# Minibinder variants against large ribosomal subunit protein uL14c

The target was large ribosomal subunit protein uL14c from green plants (Viridiplantae).

Target sequence: MIQPQTHLNVADNSGARELMCIQIIGASNRRYAHIGDIIVAVIKEAVPNMPLERSEVVRAVIVRTRKELKRDNGMIIRYDDNAAVVIDQEGNPKGTRIFGAIPRELRQFNFTKIVSLAPEVL

Starting binder: VLSEMLAENPKERNEILRETKEMFKNQSLDELYLLRKAYKIEKKDKKFRMIYKRLIKLVEKRIAIAEAAQ

Modelled complex:
Amino acid sequence: MIQPQTHLNVADNSGARELMCIQIIGASNRRYAHIGDIIVAVIKEAVPNMPLERSEVVRAVIVRTRKELKRDNGMIIRYDDNAAVVIDQEGNPKGTRIFGAIPRELRQFNFTKIVSLAPEVL
Amino acid sequence: VLSEMLAENPKERNEILRETKEMFKNQSLDELYLLRKAYKIEKKDKKFRMIYKRLIKLVEKRIAIAEAAQ
């Protein structure tokens, strides 16, 4: 379950490696963030010599969760990690590449640029 | 992107604050310092100023306890 203080891996090449969630924004779910929700997070680990730094506050969209996701056809999808993609104020990814698989539902949530950069969409 | 109204809902806001306070007990002092810094940055946004003021008070109380226990 993703909530404030949950740690997340970063699934892009923005320069952040690990985030800690501090707030969930715009979600209909009152306590937990789900795929496609936007969070406010602080960078816990960052790649050296890149613009994003530890302690910097960023916005990110959830692209993977350990929580099981049941689809209408009865399929259950569960990822190995909790992961997010760092975004700007307009919702565009700050990085240029997405790492790992992300769910196709992100297209339905209007994150089409993120989906277009992903190597695998399940 | 959806509205940021979740932080303005009093019932959900109070539930988030309560759970956040409980989770501080499981966080390292280093993480608490990160949270304090992040909350002070986010307090500058007038939309969320009051929730972050409350979060700062809570995290500073927890930091004081954790520092005294060292």

All structures and outcomes here were predicted by computation, and none was tested by experiment.

## The binder's first helices and their surroundings

The first variant combined E4D in binder helix 1 with E12L in helix 2, and it ranked far worse than the start. Neither glutamate had kept a steady contact with the target, yet the variant could not be placed on it reliably. The contacts did not explain the drop. The start remained the working design, the base for further swaps.

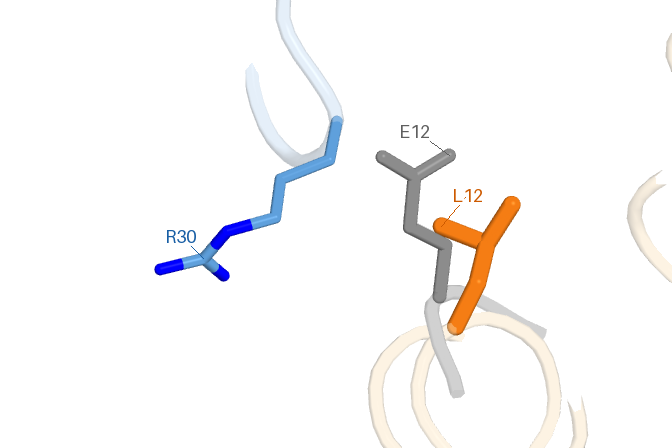
E12L near target Arg30, overlaid on the earlier pose, with the old side chain in gray, the new one in orange and the target in blue. Throughout, dashed lines are the polar contacts of just the one model drawn; the description keeps to bonds found in a majority of the models.

L6Y in helix 1, together with Y39H in helix 3, also ranked far worse. Binder Leu6 had only grazed target Asn29, and binder Tyr39 had done the same at target Ile22. After the swaps, no convincing binding arrangement emerged. Such light contacts hardly accounted for the loss, though a disturbance of the binder's own packing was possible.

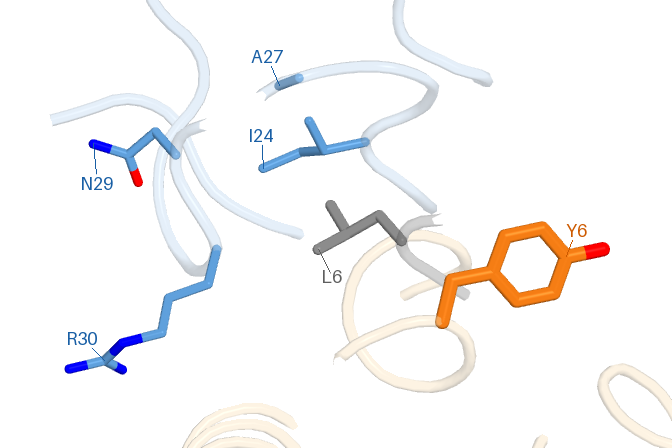
L6Y overlaid on the earlier pose, beside target Ile24, Ala27, Asn29 and Arg30.

## The loop and helix 3

Q27K, in the loop before helix 3, was paired with K37D in that helix. The ranking was much worse. Binder Gln27 had lain against target Gln5 and hydrogen-bonded to it, and binder Lys37 had done likewise with target Ser55. The variant's position was uncertain. Lysine cannot accept a hydrogen bond as glutamine can, and aspartate lacks both the reach and the donor group of lysine, so either contact may have suffered.

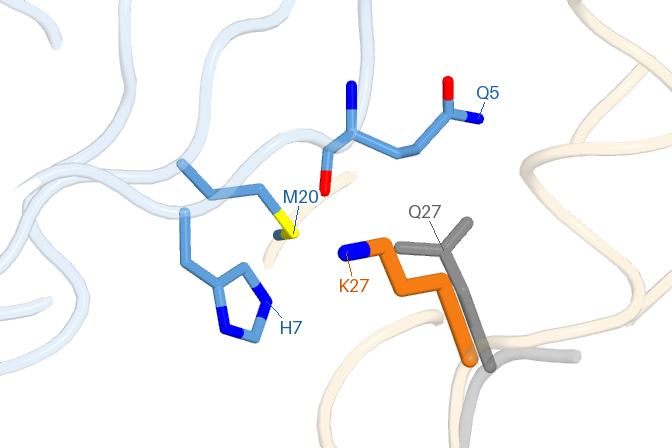
Q27K on the earlier pose, with target Gln5, His7 and Met20.

With E19Y in helix 2 and E31Y in helix 3, the binder ranked far below the working design. Its Glu19 had formed a salt bridge with target Arg31. Its Glu31 had hydrogen-bonded to target His7, rested against target Met20 and Lys44, and paired with that lysine's charge. No dependable complex was predicted with the tyrosines, plausibly because bulky, neutral rings had replaced the acids facing these positive residues.

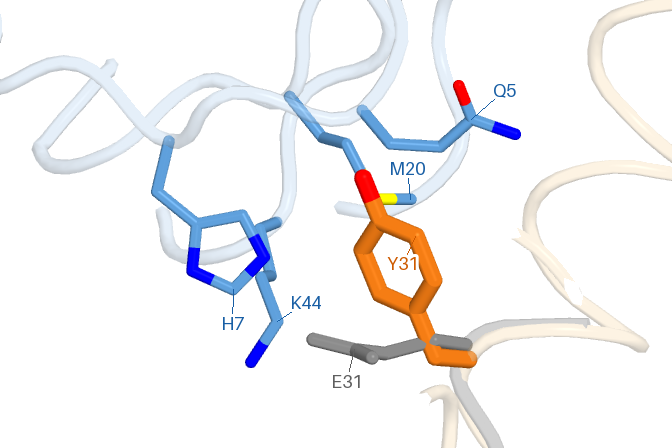
E31Y superimposed on the earlier pose, among target Gln5, His7, Met20 and Lys44.

The helix 3 swaps L34F and K37R ranked far worse as a pair. Binder Leu34 had nestled against target Lys44, Arg54 and Ser55, beside the hydrogen bond from binder Lys37 to that serine. Both swaps kept the chemical class, but the variant found no clear seat on the target. This patch may have had little room for a rigid ring or a broader charged group.

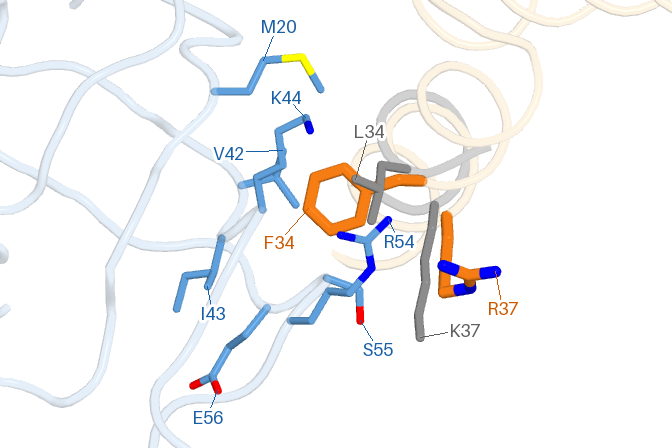
L34F and K37R on the earlier pose, with target residues including Val42, Lys44, Arg54 and Ser55.

A variant carrying Q27M in the loop and E42N in helix 3 ranked worse. Binder Met27 leaned on target Met20, giving up the glutamine's hydrogen bond and packing with target Gln5. Binder Glu42 had covered target Val40 and Val57, whereas the shorter Asn42 only brushed the latter.

The binder also shifted. Its Val1, Leu2 and Met5 reached target Arg59, Val40 and Gln23, respectively, but its Glu19 lost the salt bridge to target Arg31, and its Leu35 left target Gln5 and Met20. The new N-terminal contacts apparently did not repay those losses.

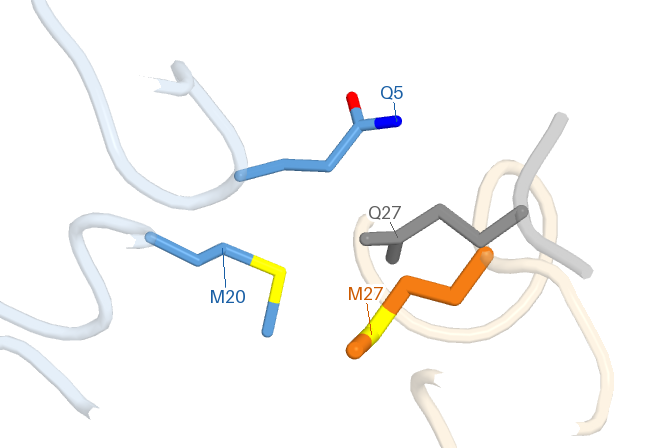
Q27M beside target Gln5 and Met20.

Next came Q27E with M50K in helix 4, which ranked much worse. The variant had no trustworthy placement. Glutamate has the shape of binder Gln27 but lacks its amide donor, which might have mattered at target Gln5. Binder Met50 had made no lasting target contact, although a charge there could have affected the fold.

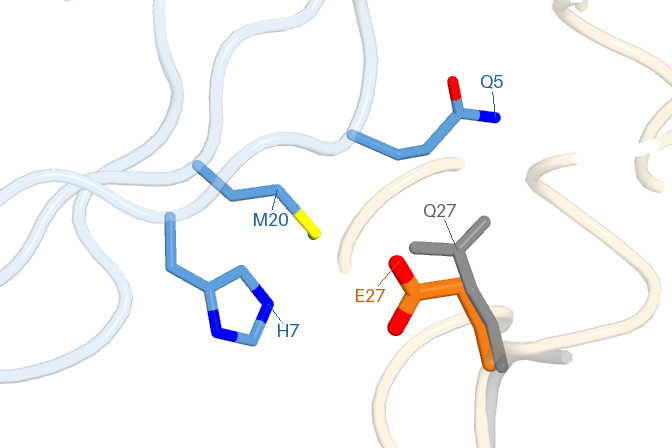
Q27E laid over the earlier pose, near target Gln5, His7 and Met20.

## The N-terminus and the patch around target Gln5 and His7

V1G at the N-terminus and M23E in helix 2 together ranked better, and this variant became the working design. Neither valine nor glycine at binder position 1 held a steady target contact. Binder Met23 had touched target Gln3 and Gln5, while Glu23 kept only the latter. With nothing visibly gained, the contacts did not explain the improvement or single out either swap.

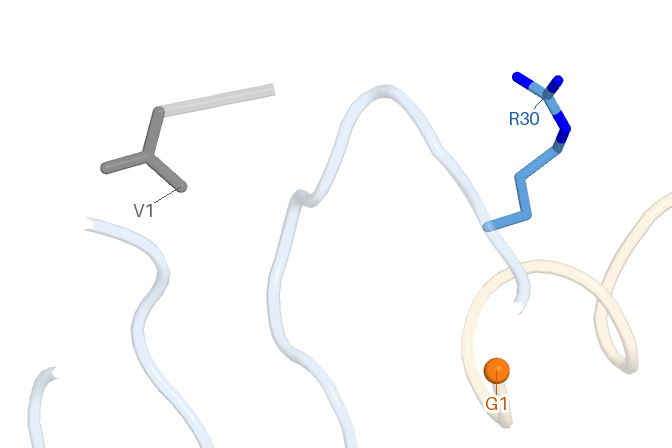
V1G near target Arg30, with the old binder laid onto the new pose.

E23M, which restored the methionine, was combined with E31D in helix 3. The result ranked better again and was carried forward, with Gly1 retained. Binder Met23 recovered its contact with target Gln3. Binder Asp31 kept the hydrogen bond to target His7 and the packing against target Met20 and Lys44, and it made a salt bridge to that lysine, which Glu31 had lacked in the preceding working design.

Elsewhere, binder Tyr52 settled against target Ile22, and binder Asp30 lost its salt bridge to target Arg54. The shorter acid may have fitted better between target His7 and Lys44, but its effect was not isolated.

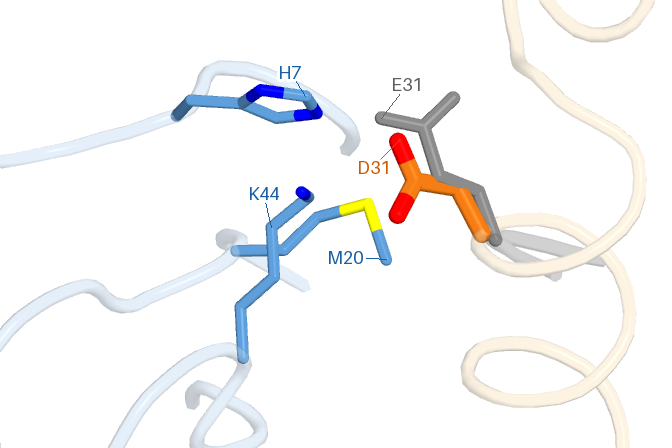
E31D with target His7, Met20 and Lys44.

G1S with Q27E ranked worse than this new working design. Binder Gly1 had skimmed target Ile24, Gly26 and Ala27, and Ser1 was just as loosely placed by target Ile25 and Ser28. Binder Glu27 still lay against target Gln5, but the hydrogen bond that Gln27 by then made to target His7 disappeared, as did the one from binder Asp31. Putting another acid near Asp31 may have upset the bonding around the histidine.

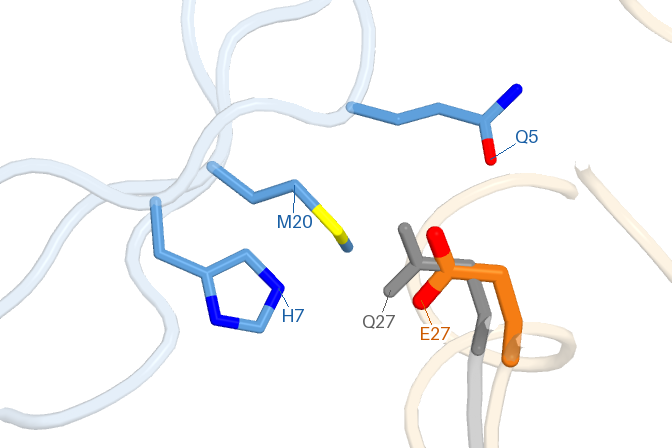
Q27E facing target Gln5, His7 and Met20.

## The target's nonpolar strand residues

The variant with T20N in helix 2 and A38L in helix 3 ranked far worse. Binder Thr20 had made a backbone hydrogen bond with target Gln5, and binder Ala38 had sat against target Ile22 and Val42. The new complex was too uncertain to read. Alanine lets a helix lie close to a sheet, so leucine may have crowded that spot, though the asparagine could also have contributed.

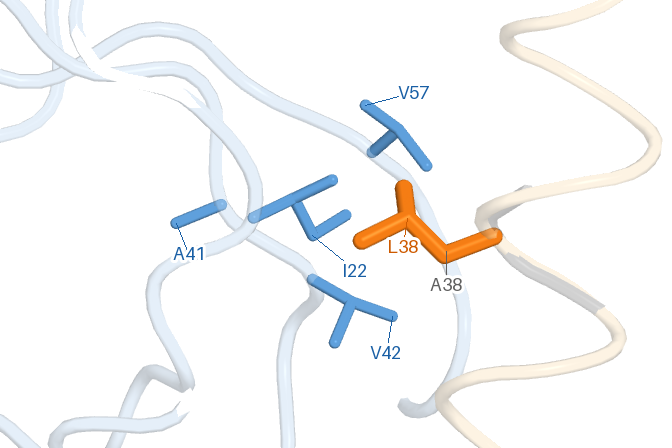
A38L overlaid on the earlier pose, against target Ile22, Ala41, Val42 and Val57.

Swapping in G1Y and M23K left the ranking about level, and the working design was kept. Where glycine had made only glancing contact, binder Tyr1 lay across target Gln23, Ile24 and Ile25. Binder Lys23 preserved the methionine's packing with target Gln3 and Gln5 and added a hydrogen bond to the former. Binder Tyr52, however, came away from target Ile22. The added contacts brought no net advantage.

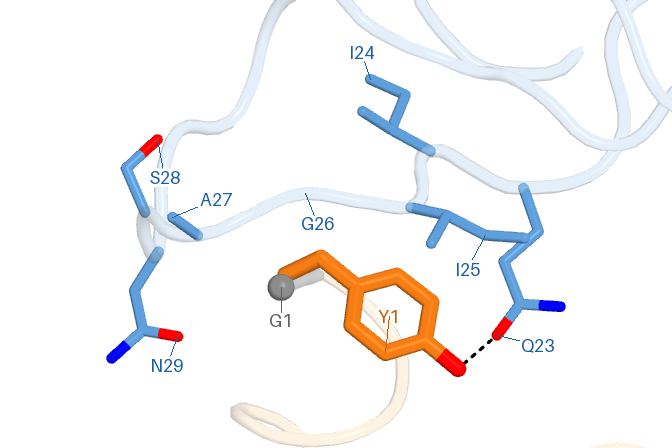
G1Y along the target stretch from Gln23 to Asn29.

M23N plus E42Y ranked much worse. Binder Asn23 scarcely reached target Gln3 and Gln5, on which methionine had rested. Binder Tyr42 covered target Val40 and Val57 as glutamate had, but the neighbouring binder Ile41 lost its hold on target Val57. Too little reach at position 23, too much bulk at position 42, or both could have been responsible.

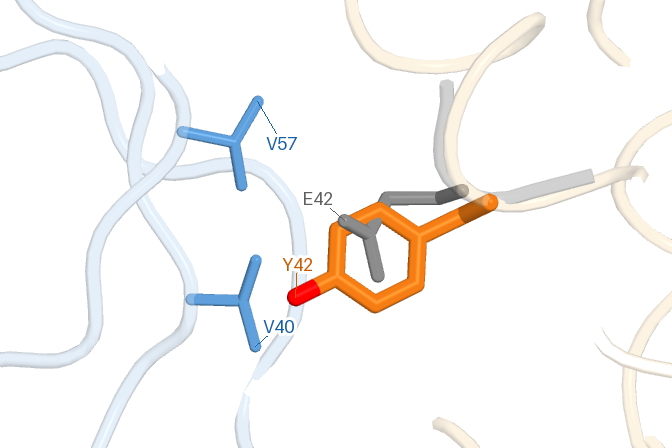
E42Y over target Val40 and Val57.

## Around target Lys44 and Arg54

Introducing threonines through M23T and D31T produced a far worse ranking. Binder Met23 had contacted target Gln3 and Gln5, while binder Asp31 had engaged target His7, Met20 and Lys44. The variant had no well-defined binding position. Threonine is short, branched and neutral, so it could offer neither the methionine's reach nor the aspartate's salt bridge, and either loss may have counted.

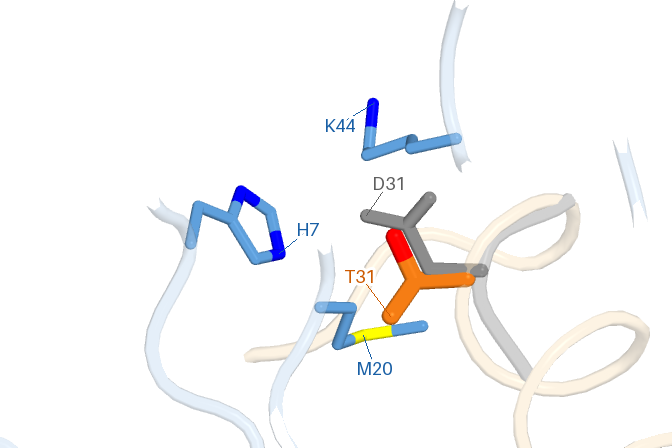
D31T on the earlier pose, beside target His7, Met20 and Lys44.

E12L in helix 2 returned alongside D30E in helix 3, and the pair ranked far worse. Binder Glu12 had no persistent target contact, and binder Asp30 only just reached target Arg54, so the contacts did not explain why the variant could not be positioned reliably. Both variants containing E12L fared badly, which cast suspicion on that swap without isolating it.

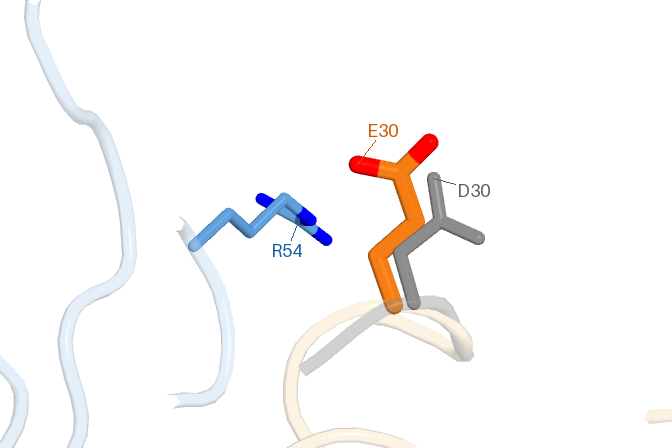
D30E superimposed on the earlier pose, near target Arg54.

M23R in helix 2 with L34M in helix 3 ranked worse. Binder Arg23 kept the packing with target Gln3 and Gln5 and added hydrogen bonds to target Gln5 and the backbone of target Pro4. Binder Met5 also met target Arg30, and binder Asp30 regained its salt bridge to target Arg54.

However, binder Leu34 had filled the space among target Met20, Val42, Lys44, Arg54 and Ser55, and Met34 retained only the lysine and arginine. Binder Lys37 also lost its hydrogen bond to target Ser55. The close fit of the branched leucine seemed to matter more than the new polar contacts.

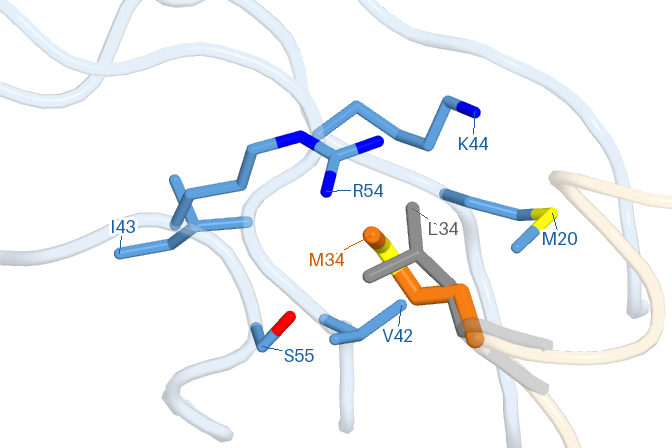
L34M among target Met20, Val42, Ile43, Lys44, Arg54 and Ser55.

When G1Q was combined with D31E, the binder ranked far worse. Its Gly1 had been only in light contact with the target, while its Asp31 had bonded to target His7 and Lys44. No reliable arrangement was predicted afterwards. This fitted a preference for the shorter acid, but Glu31 had reached the same partners in the start, so glutamate was not simply excluded, and the N-terminal glutamine may have shared the blame.

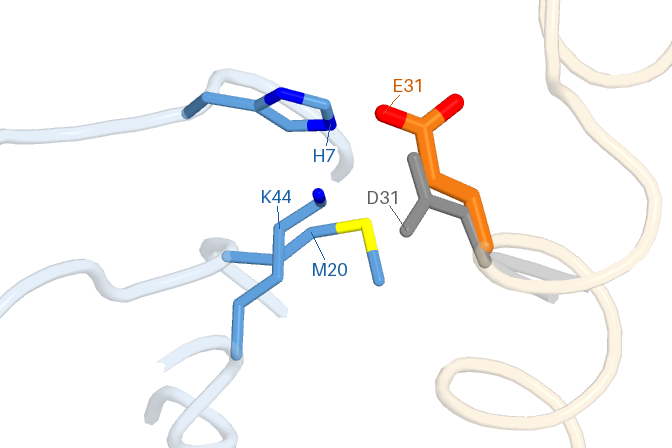
D31E laid over the earlier pose, with target His7, Met20 and Lys44.

## Helix 2 and target Arg31

The helix 2 swaps E15L and E19D ranked worse than the working design. Binder Glu15 had lain against target Arg31 and formed a salt bridge with it, whereas Leu15 made no stable target contact. Binder Asp19 preserved the salt bridge that Glu19 had made to the same arginine. The lost charge at position 15 was therefore the likelier cause, though it was not tested alone.

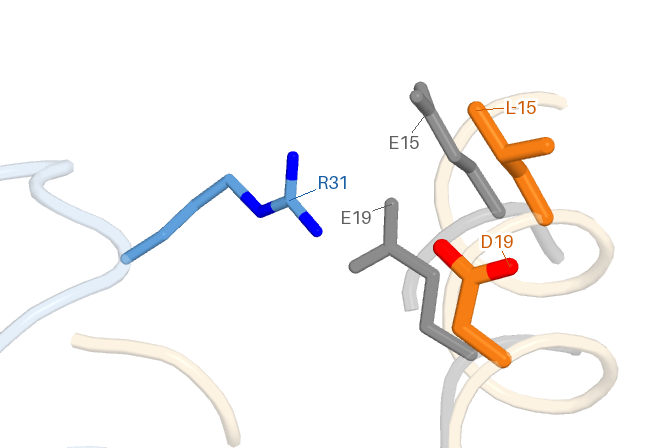
E19D and E15L beside target Arg31.

## The interface as a whole

The best design overall was the one produced by E23M and E31D. It differed from the start only by V1G and E31D, ranked far better than the start, and had a confidently predicted interface.

Final binder: GLSEMLAENPKERNEILRETKEMFKNQSLDDLYLLRKAYKIEKKDKKFRMIYKRLIKLVEKRIAIAEAAQ

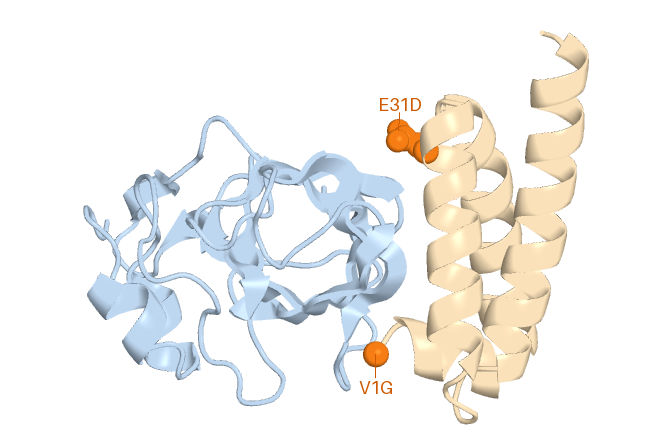
The whole final complex, with the target in pale blue, the binder in pale orange and the side chains that differ from the start as orange spheres.

The predictions favored a binder whose helix 3 lay closely on the target's strands. Binder Leu34 fitted among target Met20, Val42 and their polar neighbours, binder Leu35 met target Gln5 and Met20, and the small binder Ala38 faced target Ile22 and Val42. Binder Tyr39 and Tyr52 also covered target Ile22, while binder Ile41 and Glu42 extended the packing to target Val57.

Around that patch, the predictions favored acids opposite the target's positive charges: binder Asp31 at target Lys44 and the adjacent His7, and binder Glu15 and Glu19 at target Arg31. They also favored a neutral amide at binder position 27 by target Gln5 and His7, a lysine at position 37 reaching target Ser55, and a long, flexible side chain such as methionine at position 23 over target Gln3 and Gln5.

Because the swaps came in pairs, the things to avoid remained inferences: extra bulk at binder positions 34 and 38, short side chains at 23, replacement of the glutamine at 27, and loss of the acids facing target Arg31 and Lys44. In these predictions, new contacts at the edges did not make up for loosening the packing along helix 3.